A binder for this site on the HHE domain-containing protein from Colletotrichum had to cover a largely helical surface where greasy side chains sit among acids, bases and amides, without leaving the polar groups buried and unpaired. Every structure and outcome below was computed, and none was measured.

Target: MTKLSDAIKDDHRKIEQAYRYILTSTTVEDKVRWRNELSLELARHCISEEQVLLPILTDRLADGESRSARNHTDRESLKEKICRLQAIPVDDGSFEPELKALWVDLAAHVRDTDNQDVARLEECLTMTESEELARQFRLTMSMAPTRSNPSPERGPPSQQITDFLATKIGP

Starting binder: MTEEQRRAVKARLAQLRRRHPPSRPEAYADDYRELLRAADAAGIPRLEFFLVTNGAVAELGQEQGIPFEDVLRLQRLFRRLARR

Computed backbone of the complex, before any changes:
């Protein structure tokens, strides 16, 4: 079965893929589509980090509170950048610089999470614990809105994600 | 927690959902506190219990088409209560 670190890395790969698709898209429609996908995947990731990863970090690692605080700071910065990116027309000259600035921060966050926090956590987890946490991480990600089912009253998934990303998450 | 215990927790949460609208997460607080006390009495660590209920709410939300914001508000409430 899949370990927690595998589930987190798999999600990081999906986020990277969405970023690359934005960069290589040649039409406004495709750039909008893949920016929306990036926003959804990032929101899913942020939710699962908050609800699954951070609680277990604080429970199992002596410096888990400080690791969680850094993760929270990174996530708030990423939320700000994705909100700005959603407001920029994809054909505006500032779109690509802002997209690349988001990616620099996101890639650093991914690297720190994988190599510092999750690696240390796996040393403390049994295989059974890691597999159950992976299941919970993926379940929590699945609750984010799908890109294919907008509600008239709630707006498109990209606006729902923007509204969600503006919401603060307590400790 | 066994798979049977996880299913029982999900079933209990489904019952609460039928009594309270998902848009009113604070309405669940007293019932969740009671579930936490039952978990304590059964020797289940609060973190483990929270994680199971967090996943169960996500599953129910998908199955019932509940807006993700309502699901997340409930999960955040449960996280807050479990930290006590």
């Amino acid at each position: 079965m899949t370990k927690l670190s595998d589930a987190i890395k798999d999600d990081h790969r999906k986020i990277e893929q969405a970023y690359r698709y934005i960069l290589t898209s040649t039409t406004v429609e495709d750039k909008v589509r893949w920016r929306n996908e990036l926003s959804l995947e990032l929101a899913r990731h942020c939710i699962s980090e908050e609800q699954v990863l951070l609680p277990i970090l604080t429970d199992r690692l002596a410096d888990g509170e400080s690791r969680s605080a850094r993760n929270h700071t990174d996530r708030e910065s990423l939320k700000e950048k994705i909100c700005r990116l959603q407001a920029i027309p994809v054909d505006d000259g500032s779109f690509e610089p802002e997209l690349k600035a988001l990616w620099v921060d996101l890639a650093a966050h991914v690297r720190d999470t994988d190599n510092q926090d999750v690696a240390r956590l796996e040393e403390c987890l049994t295989m059974t614990e890691s597999e159950e946490l992976a299941r919970q991480f993926r379940l929590t990600m699945s609750m984010a809105p799908t890109r294919s089912n907008p509600s008239p009253e709630r707006g498109p998934p990209s606006q729902q994600i923007t509204d969600f990303l503006a919401t603060k998450i307590g400790p | 927690m066994t798979e049977e215990q996880r299913r029982a927790v999900k079933a209990r949460l489904a019952q609460l959902r039928r009594r309270h609208p998902p848009s009113r997460p604070e309405a669940y607080a007293d019932d969740y506190r009671e579930l936490l006390r039952a978990a304590d009495a059964a020797g289940i660590p609060r973190l483990e219990f929270f994680l199971v209920t967090n996943g169960a709410v996500a599953e129910l939300g998908q199955e019932q088409g509940i807006p993700f914001e309502d699901v997340l508000r409930l999960q955040r409430l449960f996280r807050r209560l479990a930290r006590r």

The binder docked through helix 3 (edited here at positions 47 to 62) and helix 4 (64 to 79). Edited residues are the binder's, and three-letter names are the target's unless marked otherwise. Each round modified the template, the best design so far, and its edits were kept only where stated.

Round 1 changed phenylalanine 50 to tyrosine and phenylalanine 68 to methionine. The first had rested on Gln51, the second on Met143, Ala144, Pro145, Gln160 and Phe164. The binder was predicted to outperform the start and became the template. Tyrosine hydrogen-bonded to Gln51, plausibly through its added hydroxyl, while methionine reached Ile47 and Ile161. Either could have helped.

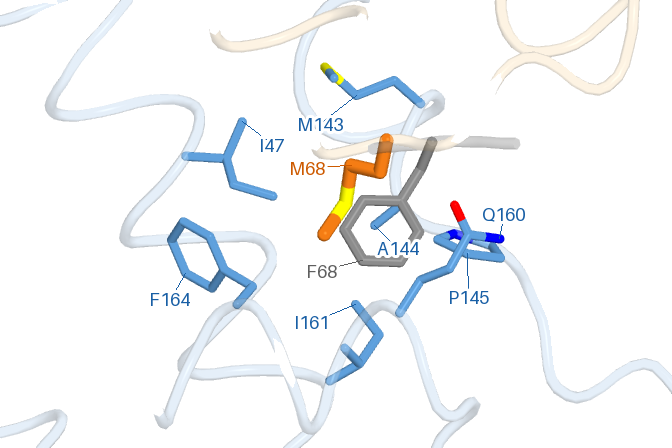
Phenylalanine 68 to methionine near Ile47, Ala144 and Phe164, with the old side chain gray, the new orange and target residues blue. Each close-up shows one of several predicted models, with close polar atoms joined by dashes; the text counts only contacts that most of the models share.

Round 2 changed leucine 51 to isoleucine, alanine 58 to leucine, methionine 68 to phenylalanine and arginine 79 to histidine. These had touched Val52, Met143, the Ile47 patch and Pro55, respectively. Predicted binding was enhanced, giving a new template. In a shifted pose, isoleucine met Ile56 and Leu133, leucine spanned Gln136 to Met143, phenylalanine covered Ile47 and Met143, and histidine hydrogen-bonded to Asp59. Fuller hydrophobic packing probably contributed.

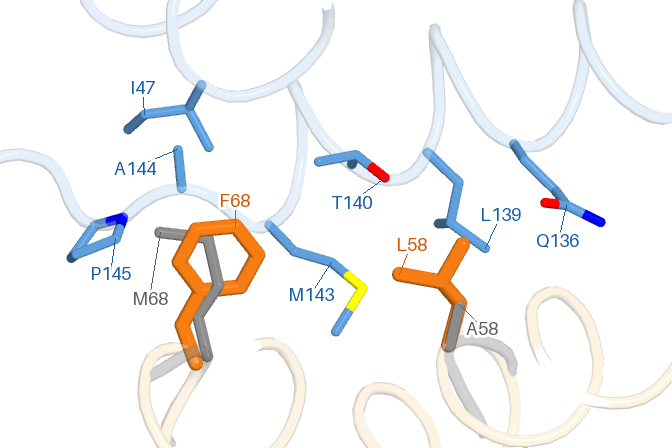
Methionine 68 to phenylalanine and alanine 58 to leucine near Ile47, Leu139 and Met143.

Round 3 changed leucine 47 to serine, glutamate 48 to arginine, glutamine 64 to glutamate and leucine 72 to alanine. Position 47 had lain against Asp59, 48 grazed Arg60, 64 was free, and 72 touched Gln51 and Ile169. The prediction was an improvement, and this became the template. Serine hydrogen-bonded to Arg60 and arginine paired with Glu129, likely suiting this charged edge better.

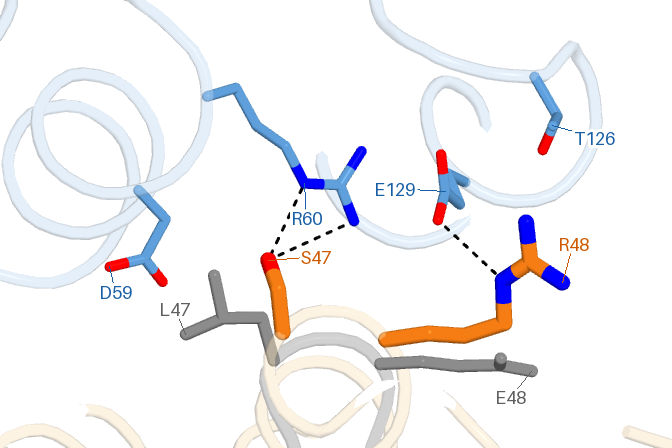
Leucine 47 to serine and glutamate 48 to arginine near Arg60 and Glu129.

Round 4 changed serine 47 to aspartate, leucine 58 to phenylalanine, glutamine 62 to arginine and arginine 76 to tryptophan. Their partners had included Arg60, Leu139, Met143 and Ile169, in order. The model underperformed the template. Aspartate formed a salt bridge with Arg60, but phenylalanine left Gln136 and tryptophan lost the hydrogen bond to Ile169's backbone, perhaps outweighing it.

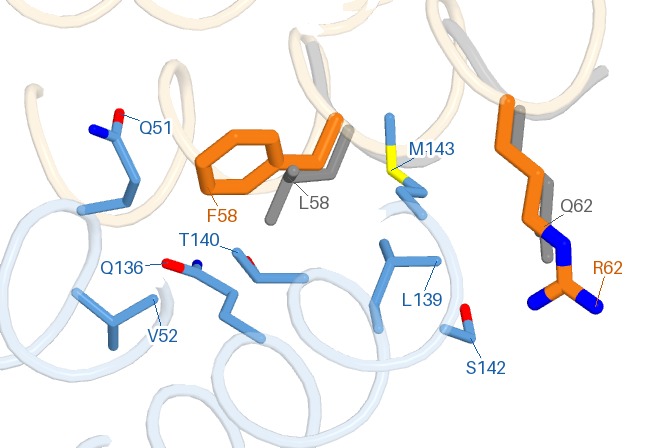
Leucine 58 to phenylalanine and glutamine 62 to arginine near Leu139 and Met143.

Round 5 changed tyrosine 32 to phenylalanine, isoleucine 51 to leucine, glutamine 62 to arginine and histidine 79 to tyrosine. Position 32 had no partner, 51 nestled among Ile56, Glu129, Glu132 and Leu133, 62 touched Leu139 and Met143, and 79 bonded to Pro55 and Asp59. Predicted binding was sharply reduced. Leucine packed only against Leu133, suggesting that branching mattered, and tyrosine lost histidine's hydrogen bonds.

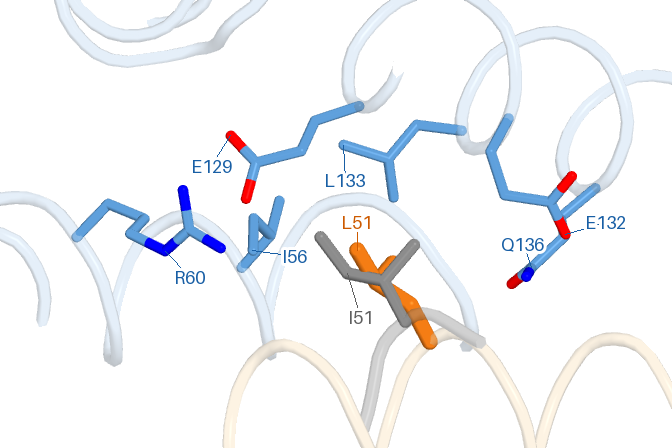
Isoleucine 51 to leucine near Ile56 and Leu133.

Round 6 changed leucine 58 to glycine, glutamate 59 to arginine, glutamine 62 to isoleucine and arginine 76 to glycine. These had engaged Gln136, Arg135, Met143 and Ile169, respectively. The computed result was a large setback, with no reliable docking. Glycines remove packing and loosen helices, which may explain it.

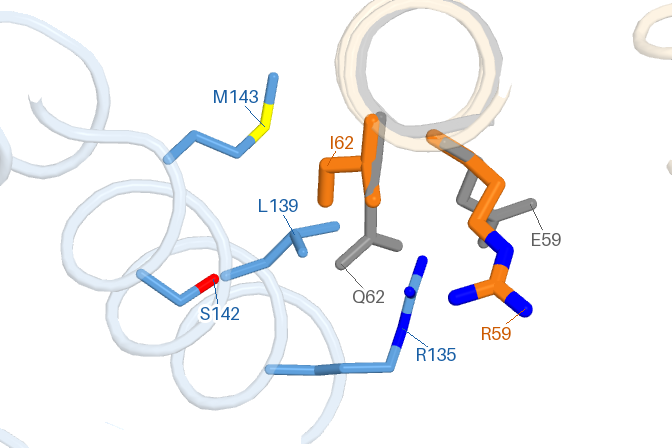
Glutamate 59 to arginine and glutamine 62 to isoleucine, overlaid on the earlier pose near Arg135 and Leu139.

Round 7 changed glutamine 62 to glutamate and glutamate 69 to lysine. The former lay on Leu139 and Met143; the latter had no lasting contact. The binder was predicted to perform like the template. Glutamate, nearly glutamine's shape, kept that packing, and lysine stayed free.

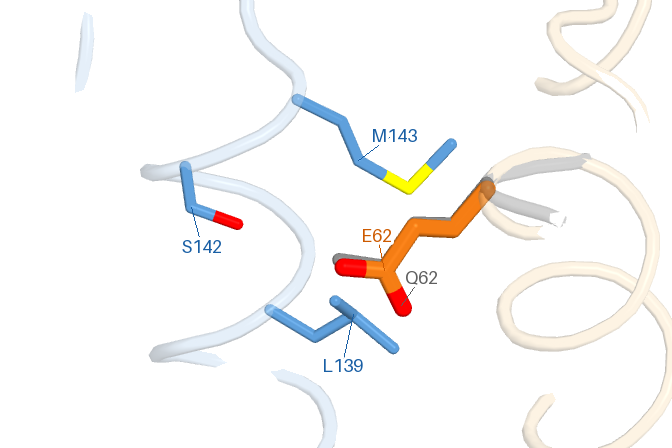
Glutamine 62 to glutamate near Leu139 and Met143.

Round 8 changed isoleucine 51 to glutamate, glutamate 59 to isoleucine, phenylalanine 68 to glutamine and histidine 79 to arginine. Their contacts had included Leu133, Arg135, Ile47 and Asp59, in turn. Predicted binding fell steeply, and no dependable complex emerged. Two hydrophobic anchors had turned polar, one placing an acid near Glu129 and Glu132, a likely liability.

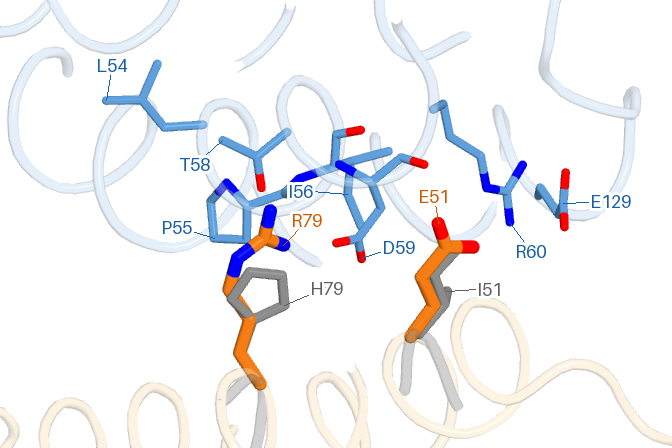
Isoleucine 51 to glutamate and histidine 79 to arginine, overlaid on the earlier pose near Ile56 and Asp59.

Round 9 changed glutamate 59 to leucine and glutamine 75 to glutamate. The first had a salt bridge with Arg135; the second brushed Gln51. This was a large predicted setback. The pose moved, leaving leucine just grazing Leu139. The lost bridge or the new charge at 75 could have been responsible.

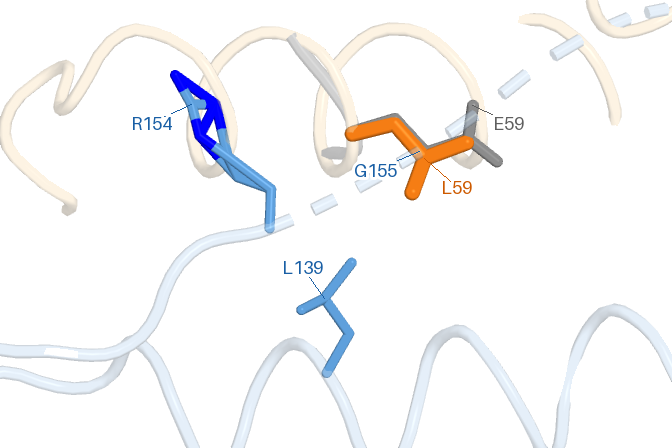
Glutamate 59 to leucine near Leu139, with the old binder overlaid on the new pose.

Round 10 changed glycine 55 to alanine, phenylalanine 68 to tyrosine, glutamate 69 to aspartate and glutamine 75 to tyrosine. Glycine had skimmed Glu132, Arg135 and Gln136, phenylalanine covered Ile47, Thr140, Met143 and Ile169, 69 was free, and 75 brushed Gln51. The model badly underperformed the template. Tyrosine 68 lost Thr140 and Ile169, and binder Asn54 left Gln136. Added bulk may have pried the surfaces apart.

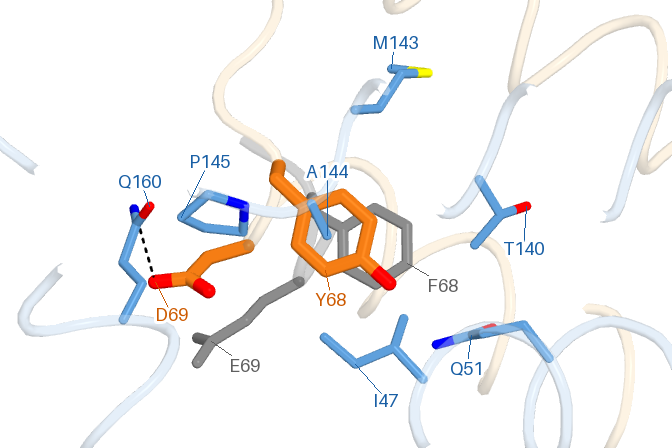
Phenylalanine 68 to tyrosine and glutamate 69 to aspartate near Ile47 and Met143.

Round 11 changed arginine 48 to alanine, leucine 58 to phenylalanine, phenylalanine 68 to valine and alanine 72 to serine. These had met Glu129, Leu139, the Ile47 patch and, faintly, Ile169. Predicted binding was reduced. Phenylalanine 58 packed widely and serine bonded to Ile169's backbone, but the Glu129 bridge vanished and valine, probably too short, reached only Ile169.

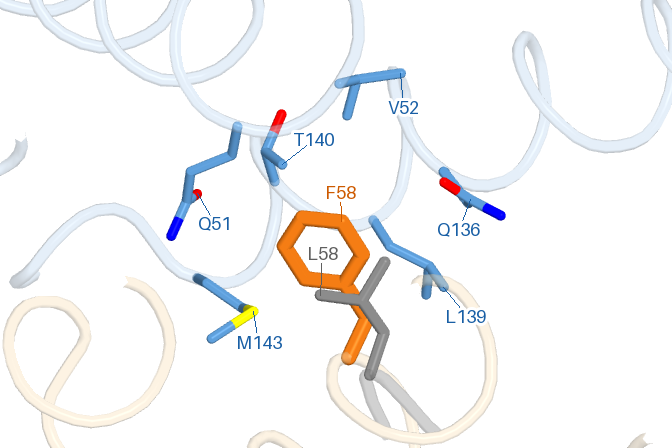
Leucine 58 to phenylalanine near Gln136, Leu139 and Met143.

Round 12 changed arginine 48 to lysine, tyrosine 50 to isoleucine, isoleucine 51 to alanine and glycine 55 to isoleucine. Arginine had paired with Glu129, 50 and 51 shared Ile56, and glycine faced Arg135 and Gln136. The prediction was a major setback. Lysine switched to Glu132, but both Ile56 contacts disappeared. Isoleucine 55 pressed on Gln136, possibly displacing binder Asn54 and Leu58.

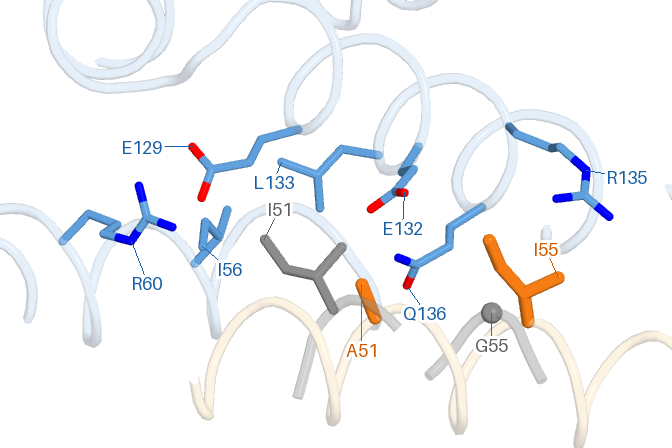
Isoleucine 51 to alanine and glycine 55 to isoleucine near Ile56 and Gln136.

Round 13 changed asparagine 54 to serine, leucine 58 to proline, phenylalanine 68 to threonine and arginine 76 to serine. Their partners had included Gln136, Leu139, Met143 and Ile169, respectively. The binder was predicted to trail the template by far, and could not be placed reliably. Proline probably disrupted helix 3, compounding the lost packing.

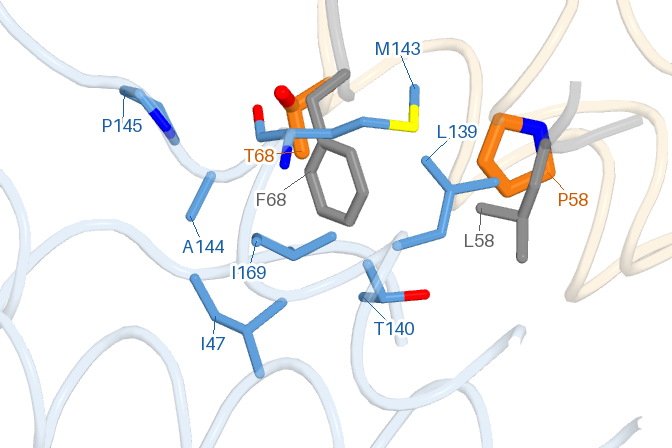
Phenylalanine 68 to threonine and leucine 58 to proline, overlaid on the earlier pose near Leu139 and Met143.

Round 14 changed leucine 58 to asparagine and histidine 79 to methionine. Leucine had rested on Gln136 and Leu139, while histidine bonded to Pro55 and Asp59. Modelled binding was greatly reduced. The pose shifted, asparagine touched only Gln51, and methionine packed without hydrogen bonding. Each site had apparently received unsuitable polarity.

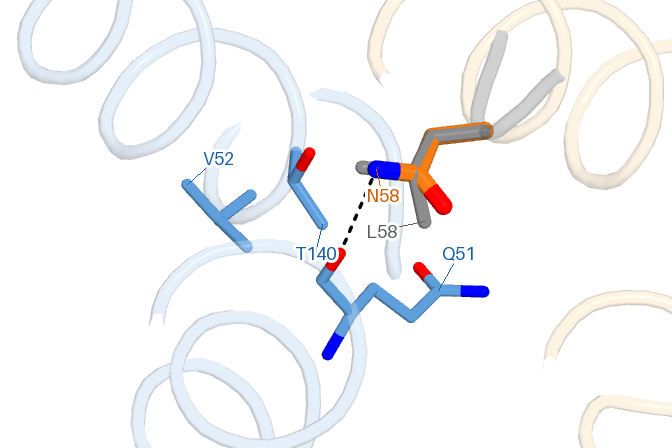
Leucine 58 to asparagine near Gln51 and Thr140, with the old binder overlaid on the new pose.

Round 15 changed glutamate 3 to arginine and glutamine 15 to glutamate, both on helix 1 without steady target contact. The predicted effect was neutral. Neither found a partner, so their charges presumably mattered little.

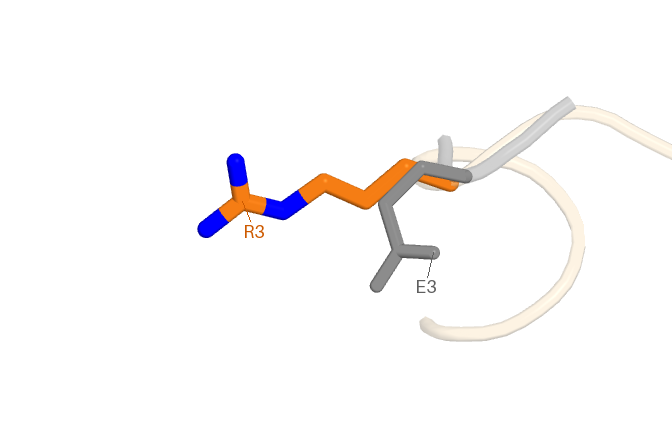
Glutamate 3 to arginine, with no target residue close enough to draw.

Round 16 changed arginine 48 to threonine, asparagine 54 to alanine, alanine 72 to asparagine and glutamine 75 to serine. The first two had bonded to Glu129 and Gln136; the others grazed Gln51. The model performed like the template. Threonine hydrogen-bonded to Glu129, and asparagine 72 to Gln51, perhaps offsetting the bond lost at 54.

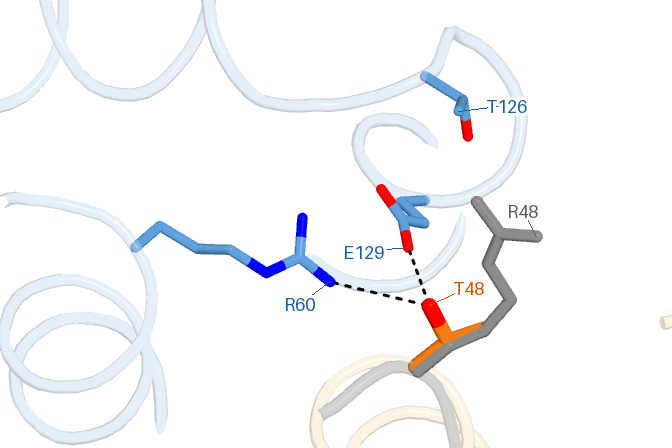
Arginine 48 to threonine near Arg60 and Glu129.

Round 17 changed tyrosine 50 to asparagine and phenylalanine 68 to asparagine. The rings had covered Ile56 and the Ile47 patch. Predicted binding was reduced. Asparagine 50 bonded to Asp59, while 68 retained only Met143. New hydrogen bonds apparently could not replace the aromatic packing.

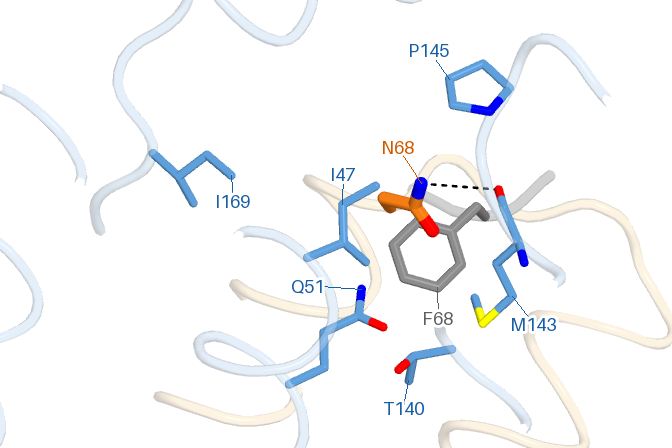
Phenylalanine 68 to asparagine near Ile47 and Met143.

Round 18 changed arginine 6 to lysine, isoleucine 51 to valine, glutamate 59 to arginine and glutamine 75 to leucine. Position 6 was free, 51 touched Ile56 and Leu133, 59 paired with Arg135, and 75 brushed Gln51. The computed change was neutral. Valine, branched like isoleucine, kept both hydrophobic partners. Arginine 59 sat near like-charged Arg135 but paired with Glu132, probably compensating.

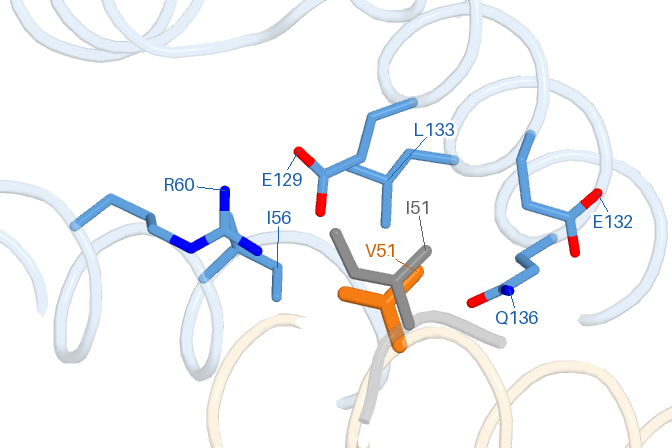
Isoleucine 51 to valine near Ile56 and Leu133.

The best design was the round 3 template, predicted to bind far better than the start, with a confidently modelled interface.

Final binder: MTEEQRRAVKARLAQLRRRHPPSRPEAYADDYRELLRAADAAGIPRSRFYIVTNGAVLELGQEEGIPFEDVARLQRLFHRLARR

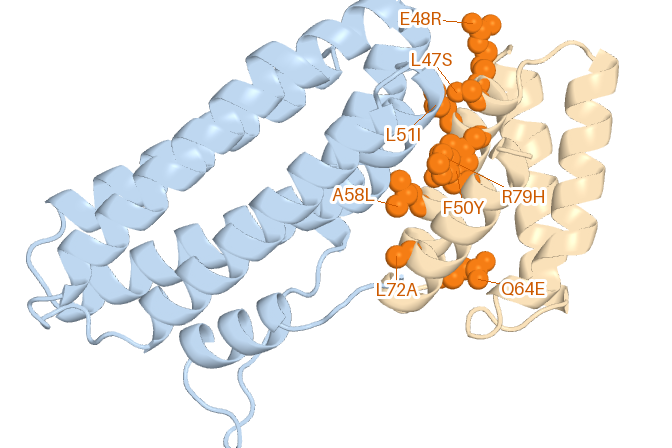
The final complex, with the target pale blue, the binder pale orange and side chains differing from the start as orange spheres.

Because edits came in groups, preferences at single positions remain inferences. The predictions favored a hydrophobic core: beta-branched isoleucine or valine at 51 against Ile56 and Leu133, leucine at 58 on Gln136 and Leu139, and phenylalanine at 68 on Ile47 and Met143, supported by tyrosine at 50. Around it they favored polar partners: serine at 47 for Arg60, arginine or threonine at 48 for Glu129, a charged residue at 59 for Arg135 or Glu132, arginine at 76 for Ile169's backbone, and histidine at 79 for Pro55 and Asp59. They disfavored designs with small or polar replacements in the core, anything larger than glycine at 55, a hydrophobic residue at 59, or new glycines and prolines in the contact helices.